Nanobody designs against a DUF5348 domain

The target was the DUF5348 domain-containing protein from Effusibacillus lacus.

Target sequence: MVNELRYRPSAKRWHAYRNGLYECPLHCGNLLAIQIGDGYFPCRLELDADWYVEIGETKLRLHPKTVYRAMLLF

Starting nanobody, numbered sequentially along the chain: EVQLVESGGGLVQPGGSLRLSCAASGRTSSIYFMAWFRQAPGQEREFVAGINRRGDFTLYADSVRGRFTNSRDNSKNTLYLQMNSLRAEDTAVYYCAAVGEGSEGWIQRGSFYDYWGQGTLVTVSS

Backbone model:
Amino acid sequence: MVNELRYRPSAKRWHAYRNGLYECPLHCGNLLAIQIGDGYFPCRLELDADWYVEIGETKLRLHPKTVYRAMLLF
Amino acid sequence: EVQLVESGGGLVQPGGSLRLSCAASGRTSSIYFMAWFRQAPGQEREFVAGINRRGDFTLYADSVRGRFTNSRDNSKNTLYLQMNSLRAEDTAVYYCAAVGEGSEGWIQRGSFYDYWGQGTLVTVSS
């Protein structure tokens, strides 16, 4: 079961949950494999003004109200 | 460098079970994801199962979900693939693969992985 990544405004940080239960906070530099369709693509979580992930050479800004599904690789 | 050695392959009847092992040695502390792939004659190598470093997530190909179980033995630095309810289409050479650095692309694709074993043959036949 993958983690659900949710933004916590009070902490200004993304947190990882599994099956609805809190597991850990996320930090800059954390390696993830984000779910896109039925596949998993490695990316790195970063913060520069806003949170984003680096997917290959592309930077994708994370939307605070979106729940992302990902595997933790750290 | 990391070395991966698979074992446990063999001949089994349909419906039977086998347990594959992948012994990792060398600079294994850099490995953050490991997987099993398989290749049947004339086919492309395909993803079977993967597991992250934390060991808290195992990914399966749809064709094996519910029949195969990926697991780790922390004391032996060894990855296992328990294969149950084997079918003729499971016949293939099974490869262990690992990644430690800088790879790009989908984790279900072989090009993601840095290190490969030599493979172990599984034959499912009457």

All structures and binding outcomes here are predictions from modelled interfaces, not measurements.

The first design combined F33→H in the binder's CDR1 with L59→Y in CDR2, and predicted binding was reduced. F33 had packed against the target's M71 and L73, and L59 against its Y40. Both replacements were more polar and may have suited these hydrophobic contacts poorly, but the variant had no reliable pose to show which mattered. The starting nanobody remained the parent sequence.

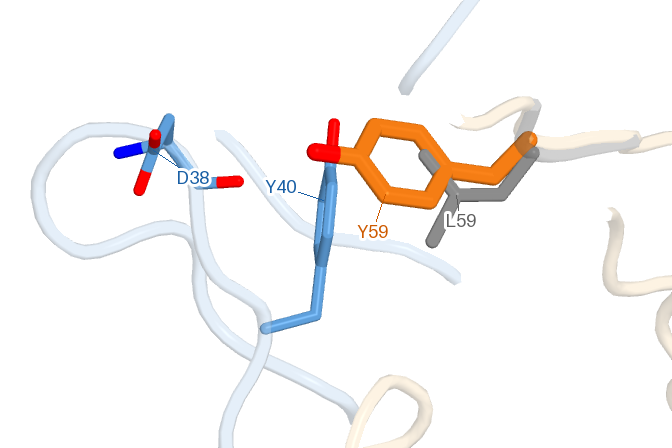
L59→Y laid onto the parent's pose near target D38 and Y40, with the old side chain gray, the new one orange and target residues blue. Only one of the repeated predictions is pictured each time, with dashes for its possible hydrogen bonds; the text goes by what most predictions agree on, which may be fewer bonds.

Pairing F57→Y in CDR2 with G105→Y in CDR3 also ranked lower. F57 had rested on target M1, V2, Y40 and M71, while G105 only grazed target F41 and P42. A large ring in place of glycine could have crowded the interface or restricted the loop, although the complex was too uncertain to tell.

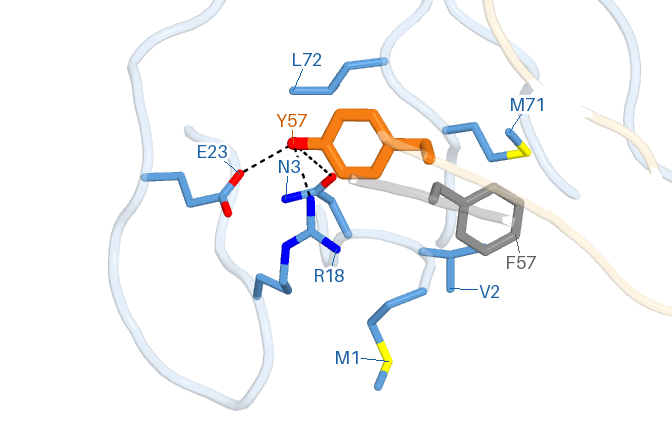
F57→Y beside target M1, V2, R18 and M71.

Three CDR3 mutations, E104→T, R109→E and G110→S, left predicted binding essentially unchanged and were not kept. Binder residue 104 went from brushing target G56 to brushing both G56 and F41. Positions 109 and 110 had no lasting contact before or after, which may explain why even a charge reversal was tolerated. Elsewhere, the binder's D56 stopped packing against target R18.

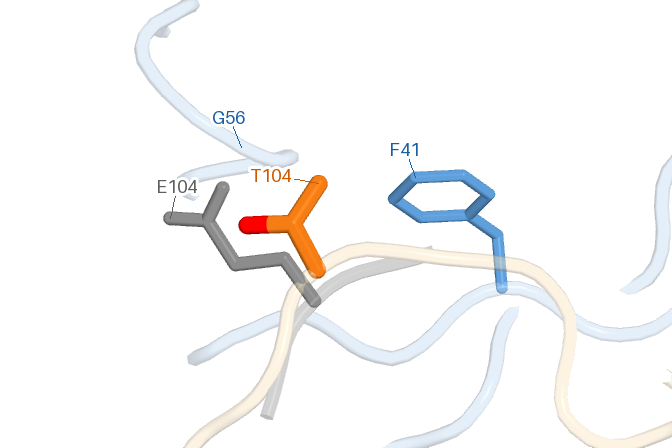
E104→T near target F41 and G56.

With F112→L alone in CDR3, the modelled interface improved greatly. Leucine lay against target P42, as phenylalanine had. The binder's Y32 and I107 now reached that proline too, while its Q108 lost packing on target G39. The smaller hydrophobic side chain probably let its neighbours close around P42. This design became the parent sequence.

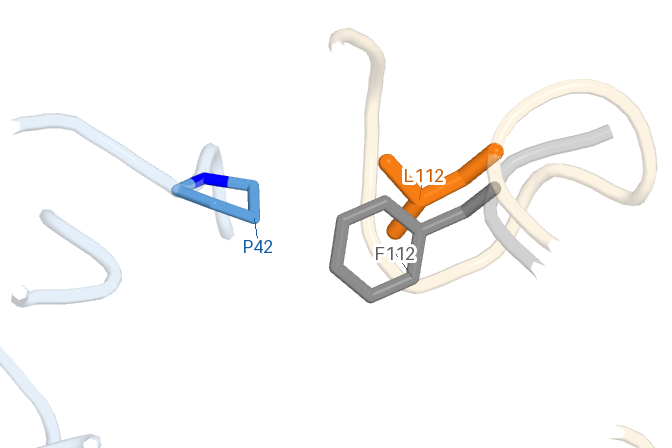
F112→L next to target P42.

The next design carried R54→N in CDR2 and W106→F in CDR3, and it ranked much lower. R54 had formed a salt bridge with target E23 and packed on L72, though it also lay near the like-charged R18. Asparagine merely brushed target F74, and the binder's D56 lost its packing on R18. Phenylalanine at 106 still met target I36, G39, Y40 and F41, but offered a smaller ring than tryptophan. Either the lost charge pair or the reduced surface could have been responsible.

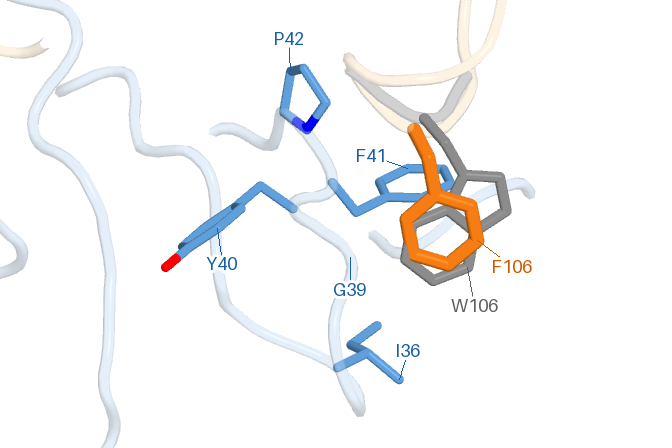
W106→F among target I36, G39, Y40, F41 and P42.

Predicted binding fell sharply with G105→T and W106→L, adjacent mutations in CDR3. No dependable pose emerged. Leucine probably could not cover the target's I36, G39, Y40 and F41 as tryptophan had, and a branched threonine may have strained the loop where glycine had skimmed F41 and P42.

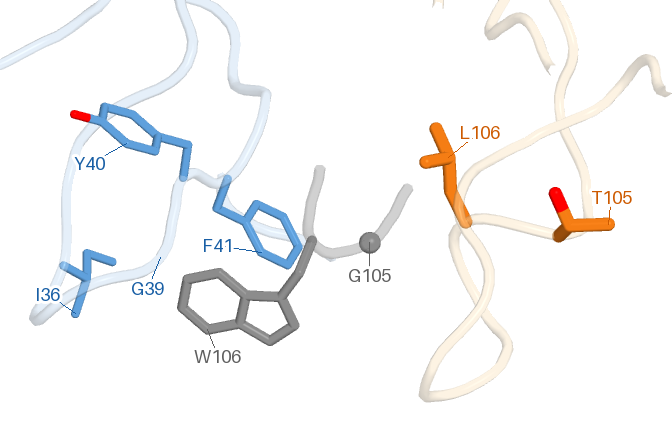
W106→L and G105→T laid onto the parent's pose by target I36, G39, Y40 and F41.

F57→Y by itself ranked about level with the parent sequence and was not adopted. Tyrosine kept the contacts with target M1, V2 and M71 but lost Y40, and the binder's D56 no longer packed on target R18. The added hydroxyl seemed to bring no net benefit. This suggested that G105→Y had caused the earlier decline, though that pair was made in a different parent.

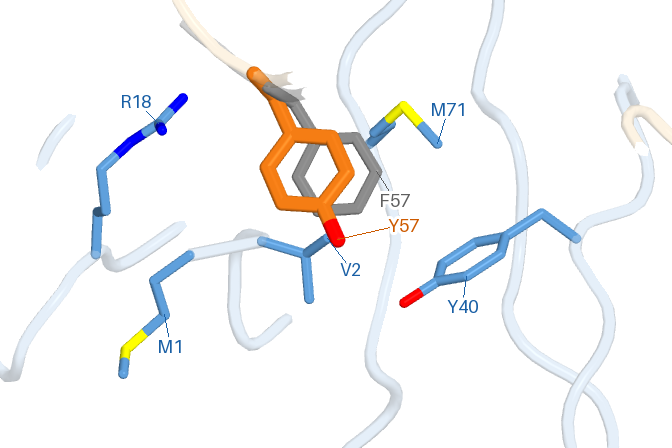
F57→Y with target M1, V2, R18, Y40 and M71.

Valine at two positions, F57→V in CDR2 and I107→V in CDR3, improved predicted binding. V57 kept target V2 and M71 while giving up M1 and Y40. V107 preserved isoleucine's packing on target Y40 and P42 and its backbone-to-backbone hydrogen bond with Y40. The binder's L59 gained contact with target M71, and its E104 packed on F41 and hydrogen-bonded to the backbone of G56, while its R54 left target L72. Less bulk may have allowed a closer fit, but neither mutation was isolated. Both were carried into the new parent sequence.

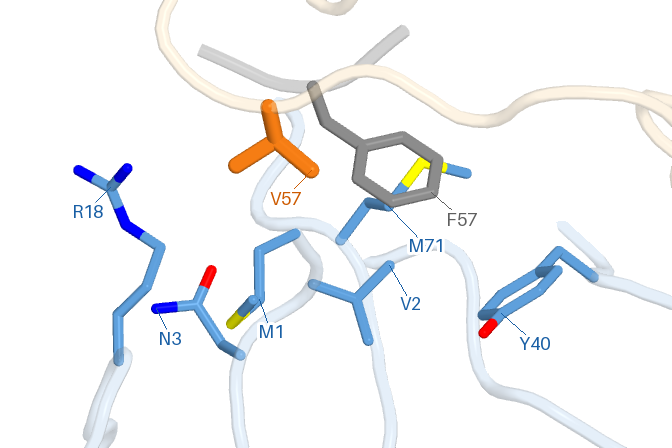
F57→V near target M1, V2, Y40 and M71.

When Y32→F in CDR1 was combined with L112→G in CDR3, the modelled interface deteriorated severely. Y32 had packed on target L31, P42 and L73, and L112 touched P42 only lightly in this parent. The mutations removed a hydroxyl and an entire hydrophobic side chain near the same proline. The latter seemed the more disruptive, but there was no trustworthy pose to support that reading.

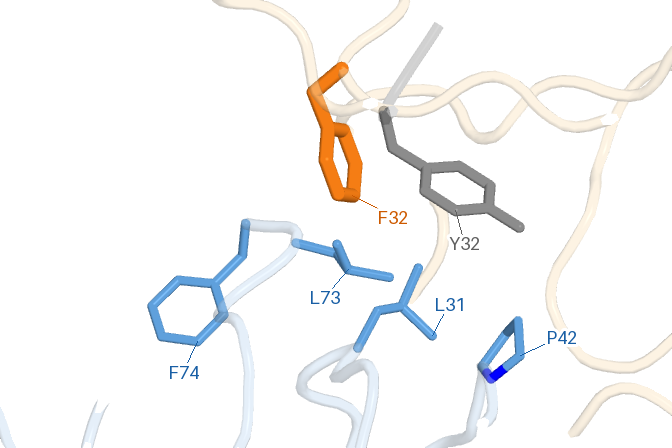
Y32→F beside target L31, P42, L73 and F74.

A design with Y32→L, V57→F and L112→F ranked far below the parent sequence. It removed the binder's aromatic ring from target L31, P42 and L73, while restoring the starting phenylalanines near V2 and M71 and beside P42. Its placement on the target was uncertain. Undoing the favorable F112→L plausibly contributed, though the other mutations may have as well.

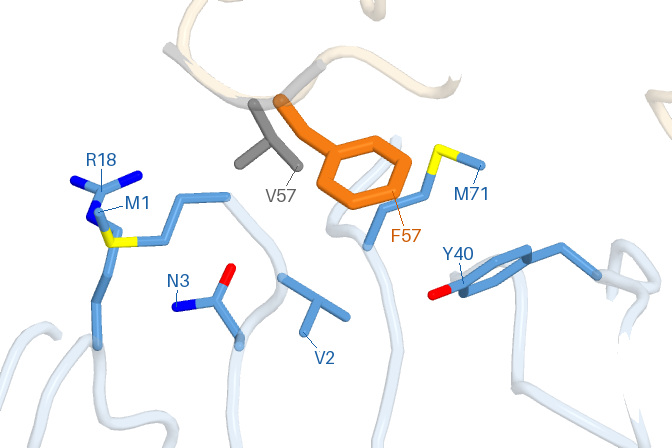
V57→F near target M1, V2, Y40 and M71.

W106→L with Q108→K, both in CDR3, greatly reduced predicted binding and gave no credible pose. Besides the tryptophan's broad packing, this pair put at risk Q108's contact with target G39 and its hydrogen bonds to the backbone of D38 and Y40. Lysine's longer, charged side chain may have been a poor substitute for the amide there.

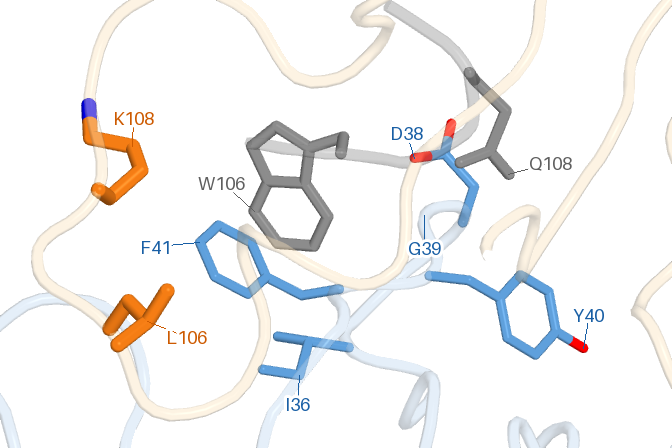
W106→L and Q108→K laid onto the parent's pose by target I36, D38, G39, Y40 and F41.

The combination of F33→M in CDR1, T58→S in CDR2 and E101→Q in CDR3 ranked higher. Methionine kept phenylalanine's contact with target M71 but not L73. The faint contact of binder residue 58 shifted from target M1 to M71, and residue 101 stayed out of steady contact. The binder's N52 gained packing on M71, while its E104 lost packing on target F41. A flexible methionine may have helped CDR2 settle around M71, although the credit could not be divided. All three mutations entered the parent sequence.

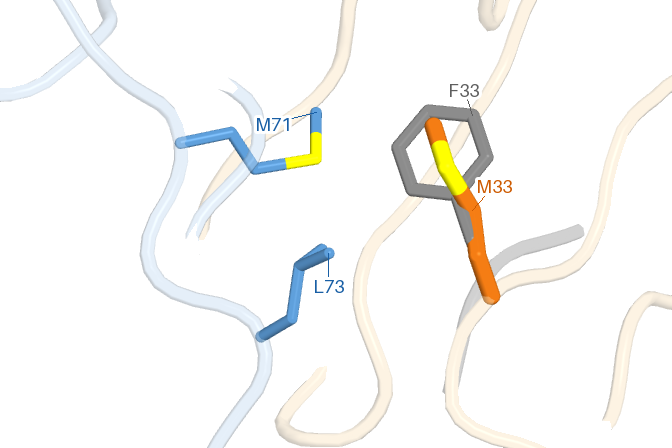
F33→M beside target M71 and L73.

On its own, L112→S made the modelled interface much worse. Leucine had packed against target P42, whereas the small, polar serine made no steady contact with the target. Together with F112→L, this suggested that the position needed a hydrophobic side chain of intermediate size.

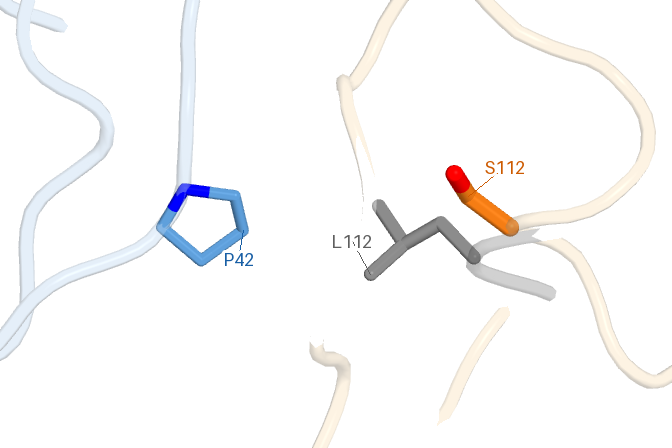
L112→S near target P42.

Predicted binding dropped steeply for M33→F, V57→Y and W106→V together. These mutations put rings where the binder's M33 had met target M71 and its V57 had met V2, R18 and M71. They also left only a short side chain for the patch of target I36, G39, Y40 and F41. Crowding at one site and lost coverage at the other were both plausible, as the complex could not be modelled reliably.

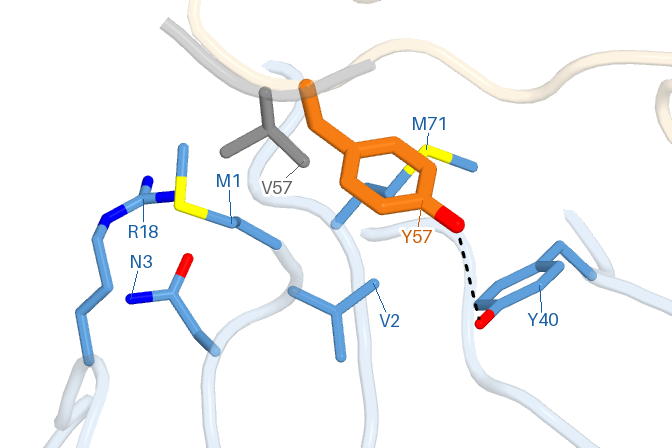
V57→Y among target M1, V2, R18, Y40 and M71.

Another design joined V57→Y and S58→T in CDR2 with G110→S in CDR3, and ranked much lower. Tyrosine kept target V2 and M71 but exchanged R18 for M1. Threonine lost serine's light touch on M71, and residue 110 still had no steady contact. The binder's L59 also lost M71, its R54 came close to the like-charged target R18, and its E104 gained packing on target G56. Added bulk in CDR2 may have disturbed the fit around M71.

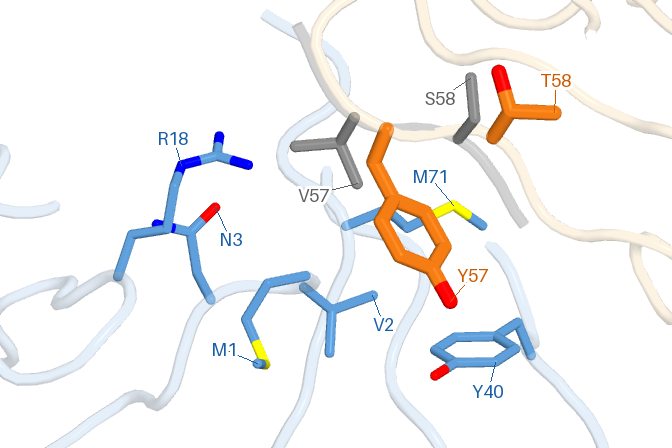
V57→Y and S58→T near target M1, V2, R18, Y40 and M71.

With S58→T and W106→V, predicted binding was again greatly reduced, and no convincing pose was found. S58 had only grazed target M71, and earlier parents had accommodated threonine there. The likelier cause was therefore the loss of tryptophan's cover over target I36, G39, Y40 and F41.

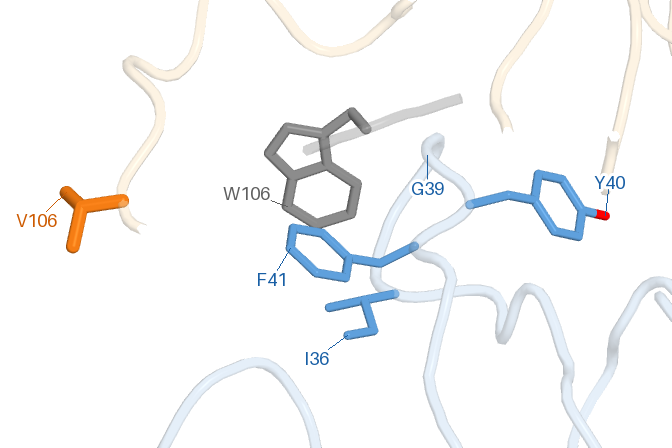
W106→V laid onto the parent's pose by target I36, G39, Y40 and F41.

M33→F, V57→Y and S58→T together ranked lower than the parent sequence. Phenylalanine still packed on target M71, tyrosine again traded R18 for M1, and threonine made no lasting contact. The binder's N52 and L59 both lost M71, and its Q108 lost packing on target G39, consistent with bulkier residues loosening the surrounding fit. The decline was milder than when M33→F and V57→Y had accompanied W106→V, which again pointed to the tryptophan's importance.

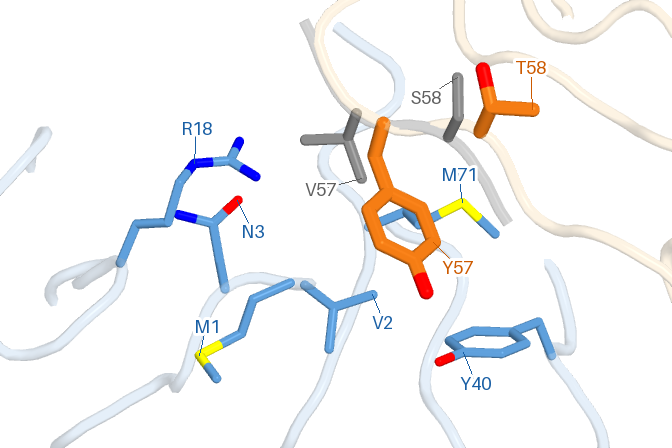
V57→Y and S58→T beside target M1, V2, R18, Y40 and M71.

The best design overall carried F33→M, F57→V, T58→S, E101→Q, I107→V and F112→L. It ranked far above the starting nanobody, and its predicted interface was of moderate confidence.

Final sequence: EVQLVESGGGLVQPGGSLRLSCAASGRTSSIYMMAWFRQAPGQEREFVAGINRRGDVSLYADSVRGRFTNSRDNSKNTLYLQMNSLRAEDTAVYYCAAVGQGSEGWVQRGSLYDYWGQGTLVTVSS

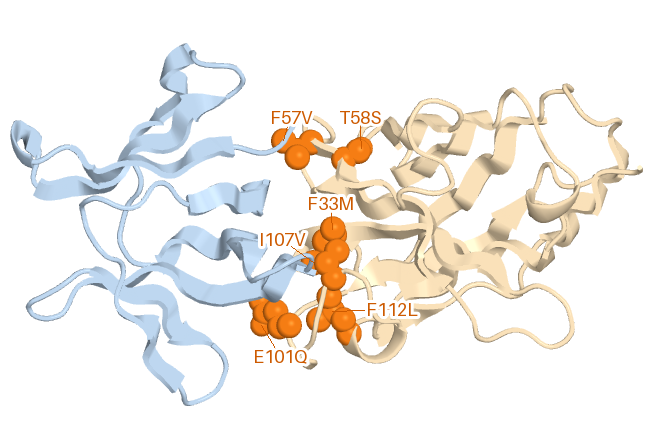
The whole final complex, with the target pale blue, the binder pale orange and the side chains that differ from the start as orange spheres.

The predictions favored a binder whose CDR3 gripped the target strand from G39 to P42. W106 covered target I36, G39, Y40 and F41, and every design replacing it fared much worse, although always alongside other mutations. The backbone of V107 and the amide of Q108 supplied hydrogen bonds to the backbone of target Y40. Around target P42, the binder's Y32, V107 and L112 formed a hydrophobic cluster, with Y32 also reaching L31 and L73. The clearest preference was at 112, where leucine outranked both the larger phenylalanine and the polar serine.

Around target M71, the predictions favored flexible or compact side chains, with the binder's M33, N52, V57 and L59 sharing the contact and a small serine at 58. N52 also hydrogen-bonded to the backbone of target L72, and the binder's acidic D56 paired with target R18, though neither position was varied. Binder positions 109 and 110 appeared tolerant in the one design that changed them together. The changes that the predictions argued against were shrinking W106, removing the hydrophobic side chain at 112 and, less certainly, replacing G105 or returning aromatic bulk to 33 and 57.